# Nanobody design against an HTH araC/xylS-type domain-containing protein

An arginine projects from a helix of the target, an HTH araC/xylS-type domain-containing protein, one turn away from a glutamate. Aromatic and aliphatic side chains flank this charged pair, so the site asks a nanobody to match both polar and nonpolar surface. All structures and binding outcomes here are computational predictions, and none comes from an assay.

Target sequence: MSRREFQRVRDYCYAHLGQPLSLQTLATLCGLSRFQFLRRFQQHTGMTPHAWLKRLRLEQACRLLSRPEYSVAQVAAEVGFYDQSHFSRAFRQAFAVAPSAW

Starting nanobody: QVQLVESGGGLVQVGGSLRLSCVVSGSISSLLIIGWYRQAPGKRREMVADIGLLGVPQYAGSVKGRFTISRDNAKKTSYLQMNNVKPEDTGVYYCRLLLPRSYWGQGTQVTVSS

Computed backbone of the complex, before any changes:
Amino acid sequence: MSRREFQRVRDYCYAHLGQPLSLQTLATLCGLSRFQFLRRFQQHTGMTPHAWLKRLRLEQACRLLSRPEYSVAQVAAEVGFYDQSHFSRAFRQAFAVAPSAW
Amino acid sequence: QVQLVESGGGLVQVGGSLRLSCVVSGSISSLLIIGWYRQAPGKRREMVADIGLLGVPQYAGSVKGRFTISRDNAKKTSYLQMNNVKPEDTGVYYCRLLLPRSYWGQGTQVTVSS
């Protein structure tokens, strides 16, 4: 995977964090099959696209949680988690604190 | 505690380049999100760029394509490479570290002259 191909995927993910993002959509950005994309993405990043996207969403959540006008539920929705319960679990696993304690 | 020290500011001509550094010191386990903000006199502090642990940067629209943020986790340092600078880039540049709370440096002045 070239640096330009990765940057295209990265920028697309950032622009669409609050929405479902399929492997097929990301592979299409690179002109690759789903299998080729998965393999080359993992070679480039050391992570599966799913794990990488989840971490990116959680990092954006940290930015939003630093603002007092956002509730935990609003942040979870804004960064693309379907419900607050799954968000809170993933966030605690990643950062060792609850989102409400952030 | 945690301290952020910016350096590399100064006078630069329009179209020129400047590289800012932010060194983080103190007892921290990691640099989650580190970034750069700027403030011109009489204006609000605005985000310029930041970068998380994944090495994925974000940029303000006004600096995309001209500025590049990077980080060196071993040195606990963030860099902001400023290329093709414009008069509107003038201001005090602040380093920010986002953890459960935000930490800020004291700032470094950048002045773009014609």

Numbering runs sequentially along each chain and follows no antibody scheme. At the start, binder D50 forms a salt bridge with that arginine, target R63, and the backbone of binder L53 hydrogen-bonds to the glutamate, target E59. Further along CDR2, L54 and V56 lie against target W52 and L56. In CDR1, L32 meets target C62, F95 and W102, while in CDR3, P100 also rests on W102.

Each mutant is built on the best design so far, and its mutations carry forward only if it ranks better.

1. G52T, in CDR2, makes predicted binding stronger. The glycine only grazes target E59 and R63, whereas threonine sits against E59 and hydrogen-bonds to it, a natural pairing of hydroxyl and carboxylate. The backbones of binder G55 and V56 also gain hydrogen bonds to target R10 and R63, respectively, so part of the benefit may come from the loop settling differently. Binder Q58 loses target Y14 and Q60, and binder I33 loses target R63, but T52 is kept.

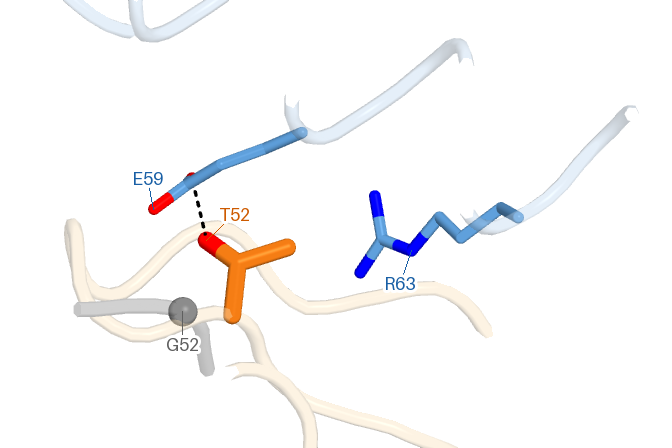
G52T beside target E59 and R63, with the old side chain in gray, the new one in orange and target residues in blue. Dashes in these pictures mark polar contacts in a single prediction; the discussion ignores those that don't recur across predictions.

2. With L53N and Q58E in CDR2 and P100G in CDR3, computed binding goes up. Binder Q58 simply lies against target R63, but E58 adds salt bridges to R63 and R67 and hydrogen bonds to target Y14 and Q60. Binder N53 makes a backbone hydrogen bond to target E59, while G100 gives up the proline's packing on target V97 and W102. Placing an acid beside the arginines is a plausible source of the gain, though no mutation is tested alone. All three join T52 in the best design so far.

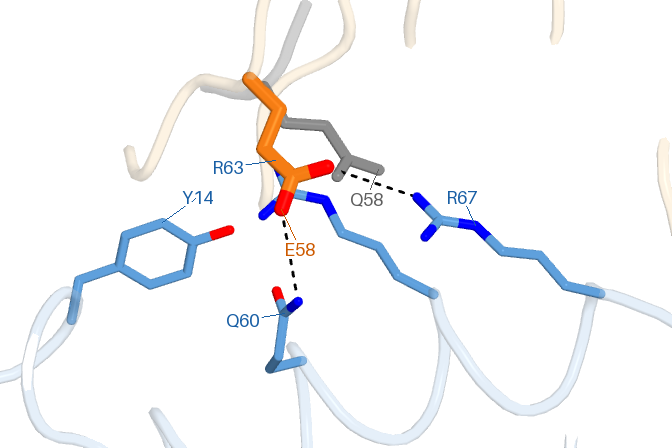
Q58E with target Y14, Q60, R63 and R67.

3. The mutant combining L32W and I33R in CDR1 with T52L ranks far worse. It has no reliable placement on the target, so only the old contacts offer clues. Tryptophan may be too large for the space by target F95 and W102, arginine would bring positive charge near target R63, and leucine lacks the hydroxyl that suits target E59.

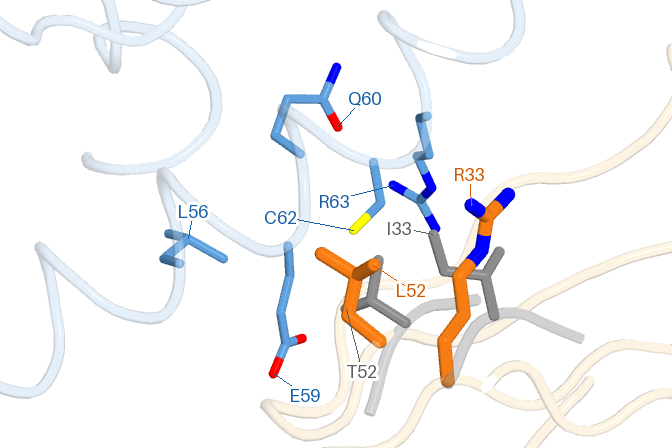
T52L and I33R with target L56, E59, Q60, C62 and R63.

4. P57I in CDR2, with L98P and L99Q in CDR3, sharply decreases predicted affinity. Binder position 98 loses its packing on target S66, and binder E58 loses its hydrogen bond to target Q60, although Q99 now reaches target W102. These changes seem small for such a drop. Proline at 98 may also distort the CDR3 backbone.

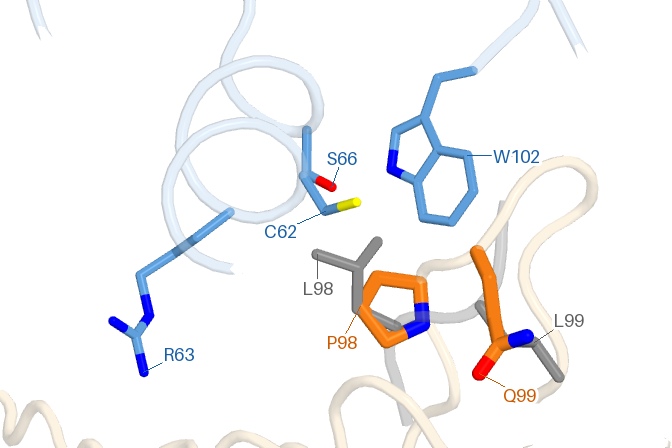
L98P and L99Q near target C62, R63, S66 and W102.

5. D50T alone, in CDR2, weakens predicted binding. Threonine still hydrogen-bonds to target R63, but the aspartate's salt bridge is gone. With no other contact changing, this suggests that the negative charge itself is useful here.

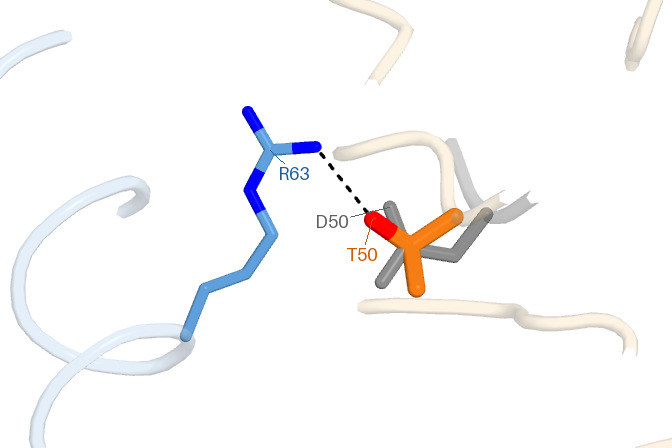
D50T next to target R63.

6. Computed binding goes down with T52G, N53S and G100R. Returning to glycine removes the threonine's hydrogen bond and packing with target E59, and binder L54 loses its hold on that glutamate too. New hydrogen bonds from binder S53 to target E59, and from binder R100 to the backbone of target A101, apparently do not compensate. The result agrees with the benefit of T52 in the first mutant.

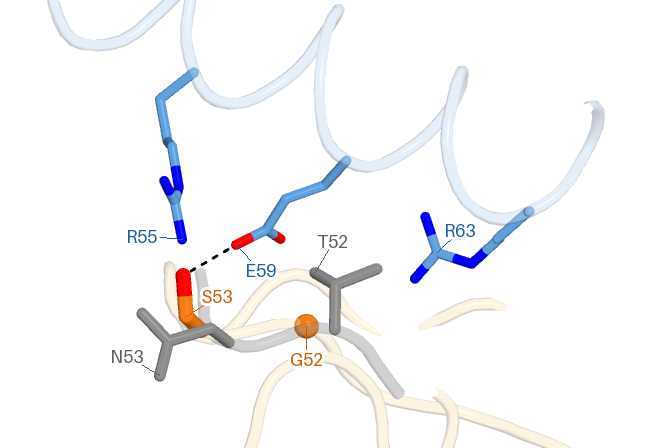
N53S and T52G with target R55, E59 and R63.

7. G100Y on its own ranks worse. Glycine and tyrosine both merely brush target W102, so the contacts do not explain the difference. CDR3 may prefer a backbone shape that glycine adopts more easily.

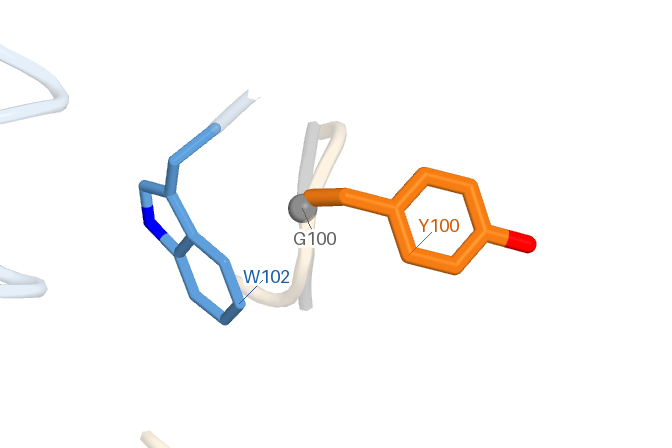
G100Y beside target W102.

8. S30T in CDR1, together with N53S and P57T, decreases predicted affinity. Binder positions 30 and 57 have little or no contact with the target before or after. At 53, a side-chain hydrogen bond to target E59 replaces the backbone one, and elsewhere binder I33 slips off target C62. Serine at 53 has now appeared in two lower-ranking mutants, but always in company, so its own cost is unknown.

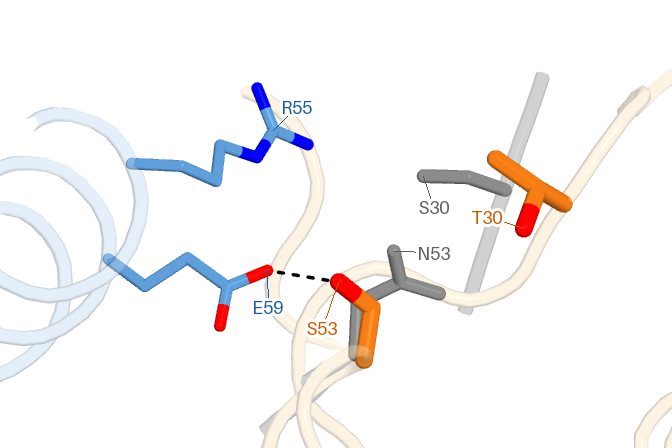
N53S and S30T with target R55 and E59.

9. Predicted binding is much weaker with N53D, G55Y and E58P, all in CDR2. Proline at 58 still touches target Y14 but forfeits the glutamate's salt bridges and hydrogen bonds. Binder D53 leaves target E59, perhaps through repulsion between the acids. Binder Y55 lies against target R10, Y14 and L56 and hydrogen-bonds to D11, in place of the glycine's backbone bond to R10. That added surface does not appear to offset the lost polar contacts.

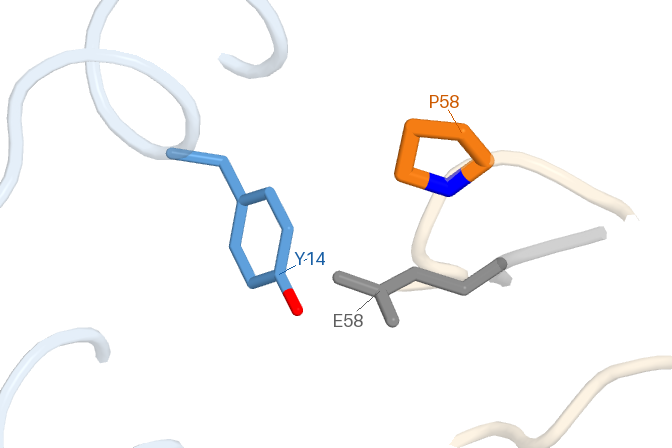
E58P near target Y14, with the old binder laid onto the new pose.

10. T52D, E58Q and G100I send computed binding far down. The model finds no convincing arrangement for this complex. In the earlier geometry, binder D52 would face the like charge of target E59, and binder Q58 could not form salt bridges with target R63 and R67. Isoleucine at 100 could add strain in CDR3.

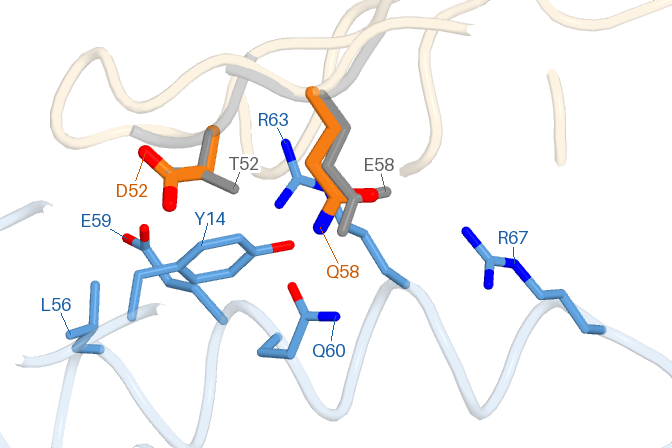
E58Q and T52D, laid onto the earlier design's pose, with target Y14, E59, Q60, R63 and R67.

11. The CDR2 mutant L54W, V56M and P57S ranks much worse. Binder L54 nestles among target W52, R55, L56 and E59. Of these, tryptophan keeps only W52 and reaches instead to target F6, T45 and R10, while binder M56 lacks the valine's contact with target L56. Binder T52 and N53 also let go of target E59, which suggests that the larger side chains displace the loop.

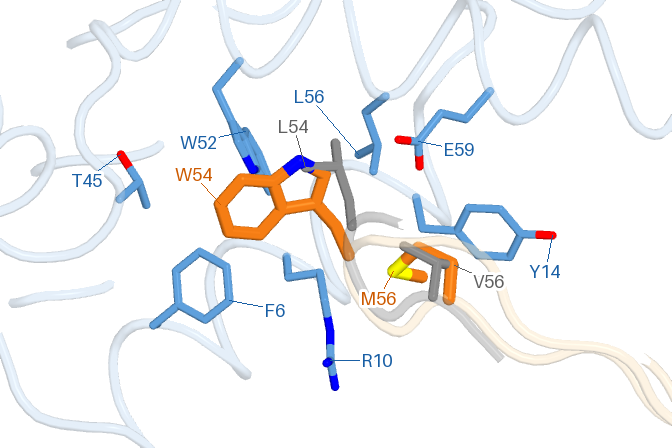
L54W and V56M among target F6, R10, Y14, T45, W52, L56 and E59.

12. Predicted affinity decreases steeply with T52F, N53G and L98I. Phenylalanine spreads across target Y14, L56, E59, Q60 and R63 but cannot supply the threonine's hydrogen bond. Binder E58 loses its links to target Q60 and R67, possibly because the ring crowds it. Binder G53 retains the backbone bond to target E59, and I98 shifts from target S66 to W102. Broader packing seems a poor trade for polar pairing here.

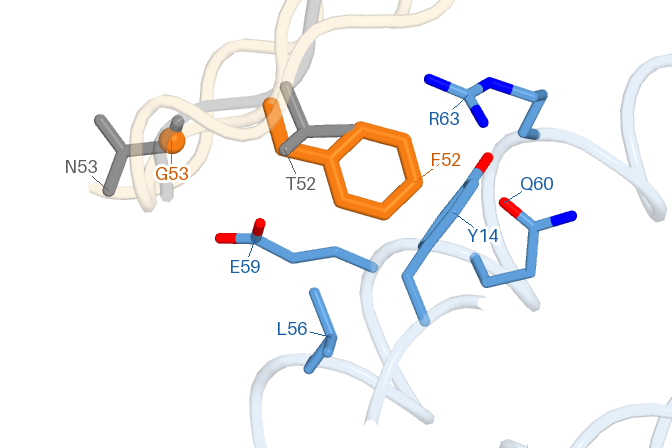
T52F and N53G with target Y14, L56, E59, Q60 and R63.

13. D50E, L98I and G100K make predicted binding far weaker. The longer acid at 50 bridges to target R67 as well as R63, but binder E58 loses its packing on target Y14 and its hydrogen bond to Q60. The two glutamates may be competing for the same arginines. In CDR3, I98 only skims target S66 and K100 lies on target V97 and W102, and either mutation could share the blame.

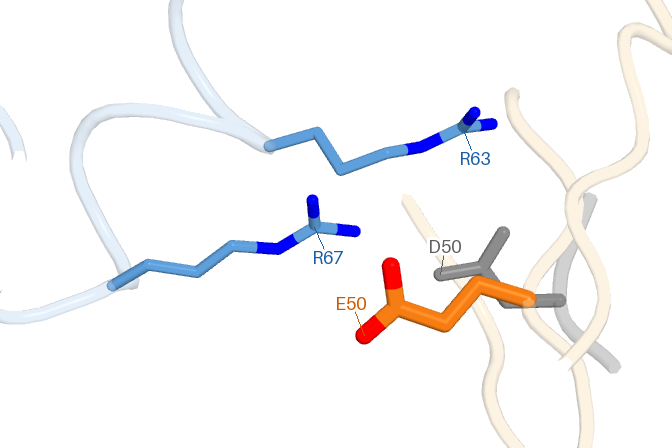
D50E with target R63 and R67.

14. The single CDR2 mutation I51R ranks far worse. Isoleucine hardly contacts the target, but arginine puts a positive charge close to target R10. The backbone bonds from binder G55 to target R10 and from binder V56 to target R63 disappear, and binder L54 comes off target W52. Repulsion probably unsettles the loop, and the isoleucine may also be needed to support the nanobody's own fold.

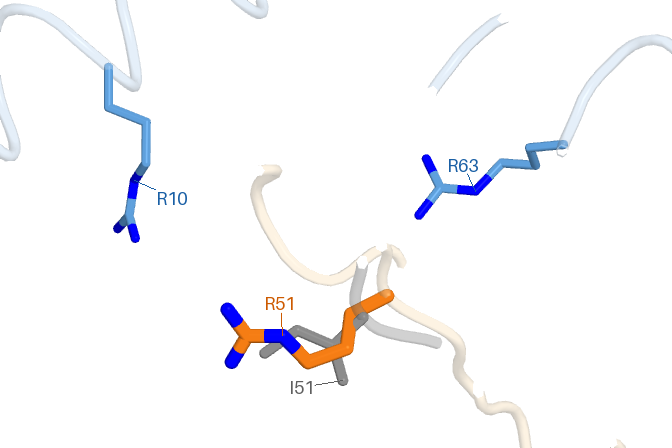
I51R with target R10 and R63.

15. Computed binding goes down sharply when T52D accompanies R96Y and L98N in CDR3. No dependable pose emerges, as with the previous mutant containing D52. That fits repulsion from target E59 without proving it, since the leucine that rests on target S66 and the arginine at binder position 96 are replaced too.

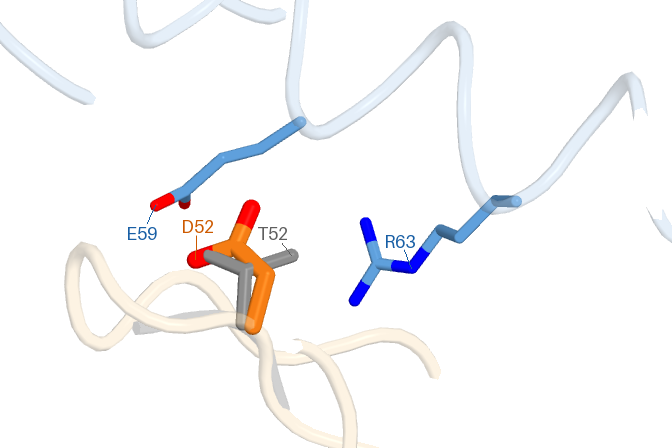
T52D, laid onto the earlier design's pose, beside target E59 and R63.

16. L54Q, P57I and L98I greatly decrease predicted affinity. Glutamine keeps much of the leucine's packing and adds hydrogen bonds to target W52 and, through the backbone, R10. However, it loses target R55, and binder T52 and N53 loosen their grip on target E59. Binder I57 stays peripheral, while I98 touches target S66 and W102. A polar amide may be costly to bury beside target W52 and L56, even when it finds a partner.

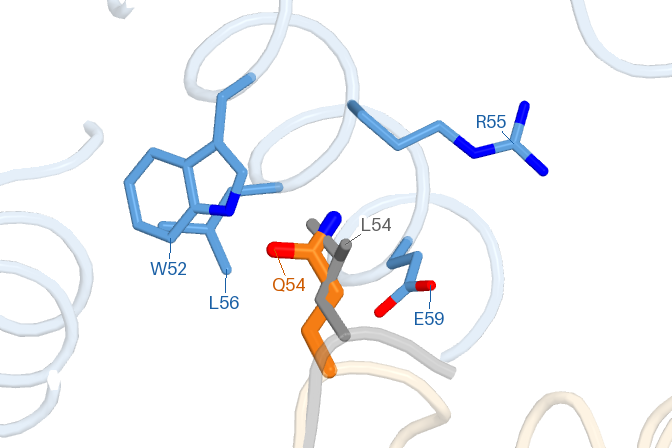
L54Q among target W52, R55, L56 and E59.

17. With I33W, T52A and L54W, predicted binding is much weaker. The nanobody cannot be placed with confidence, so the new contacts are unknown. Tryptophans may overfill the spaces that binder I33 occupies by target C62 and R63 and that binder L54 occupies by target R55 and L56. Alanine also removes the hydroxyl that pairs with target E59.

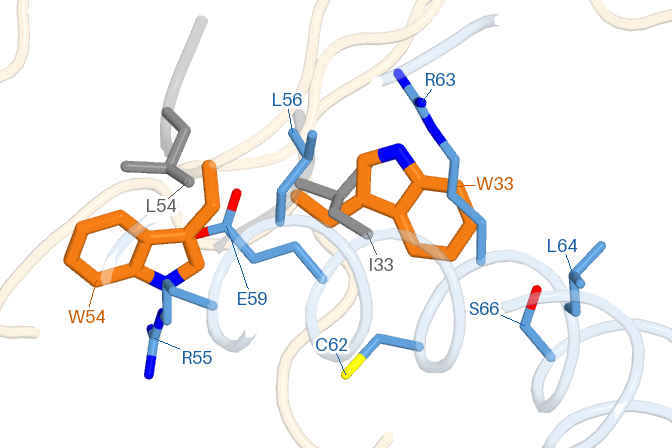
L54W and I33W, laid onto the earlier design's pose, with target R55, L56, E59, C62 and R63.

The best design overall is mutant 2, which carries G52T, L53N, Q58E and P100G. It ranks far better than the starting nanobody, and its interface is predicted with confidence.

Final nanobody: QVQLVESGGGLVQVGGSLRLSCVVSGSISSLLIIGWYRQAPGKRREMVADITNLGVPEYAGSVKGRFTISRDNAKKTSYLQMNNVKPEDTGVYYCRLLLGRSYWGQGTQVTVSS

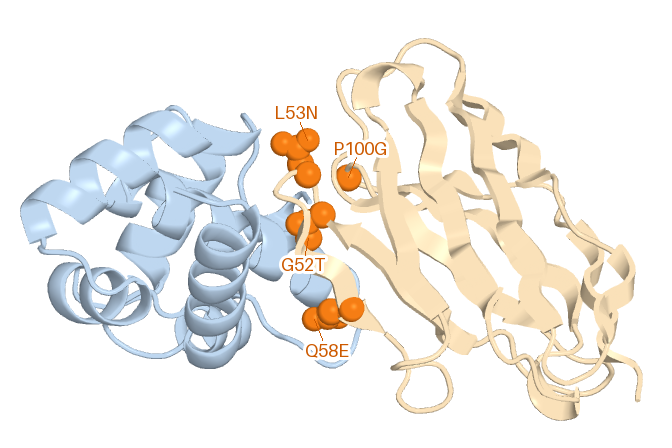
The whole final complex, with the target in pale blue, the binder in pale orange and the side chains that differ from the start as orange spheres.

The predictions favor an interface carried mainly by CDR2, with acids facing the target's arginines: binder D50 at target R63, and binder E58 at target R63 and R67. They also favor a small, neutral hydrogen-bond donor, binder T52, against target E59. Single mutations support D50 and T52, whereas the case for E58 rests on combined changes.

Around these polar contacts, the favored side chains are aliphatic and moderate in size: binder L54 and V56 by target L56, binder L32 and I33 by target C62, and binder L98 on target S66. The backbone of binder N53, G55 and V56 is best left in position to bond with target E59, R10 and R63. At binder position 100, glycine is preferred to tyrosine despite making almost no contact.

The predictions argue against arginine at binder position 51 and against losing the charge at 50. With less certainty, because the mutations come in groups, they also disfavor an acid or a bulky group at 52, glutamine at 54, tryptophan at 32, 33 or 54, and proline at 58 or 98. New contacts tend not to help when they cost the existing ones with target E59 and Q60.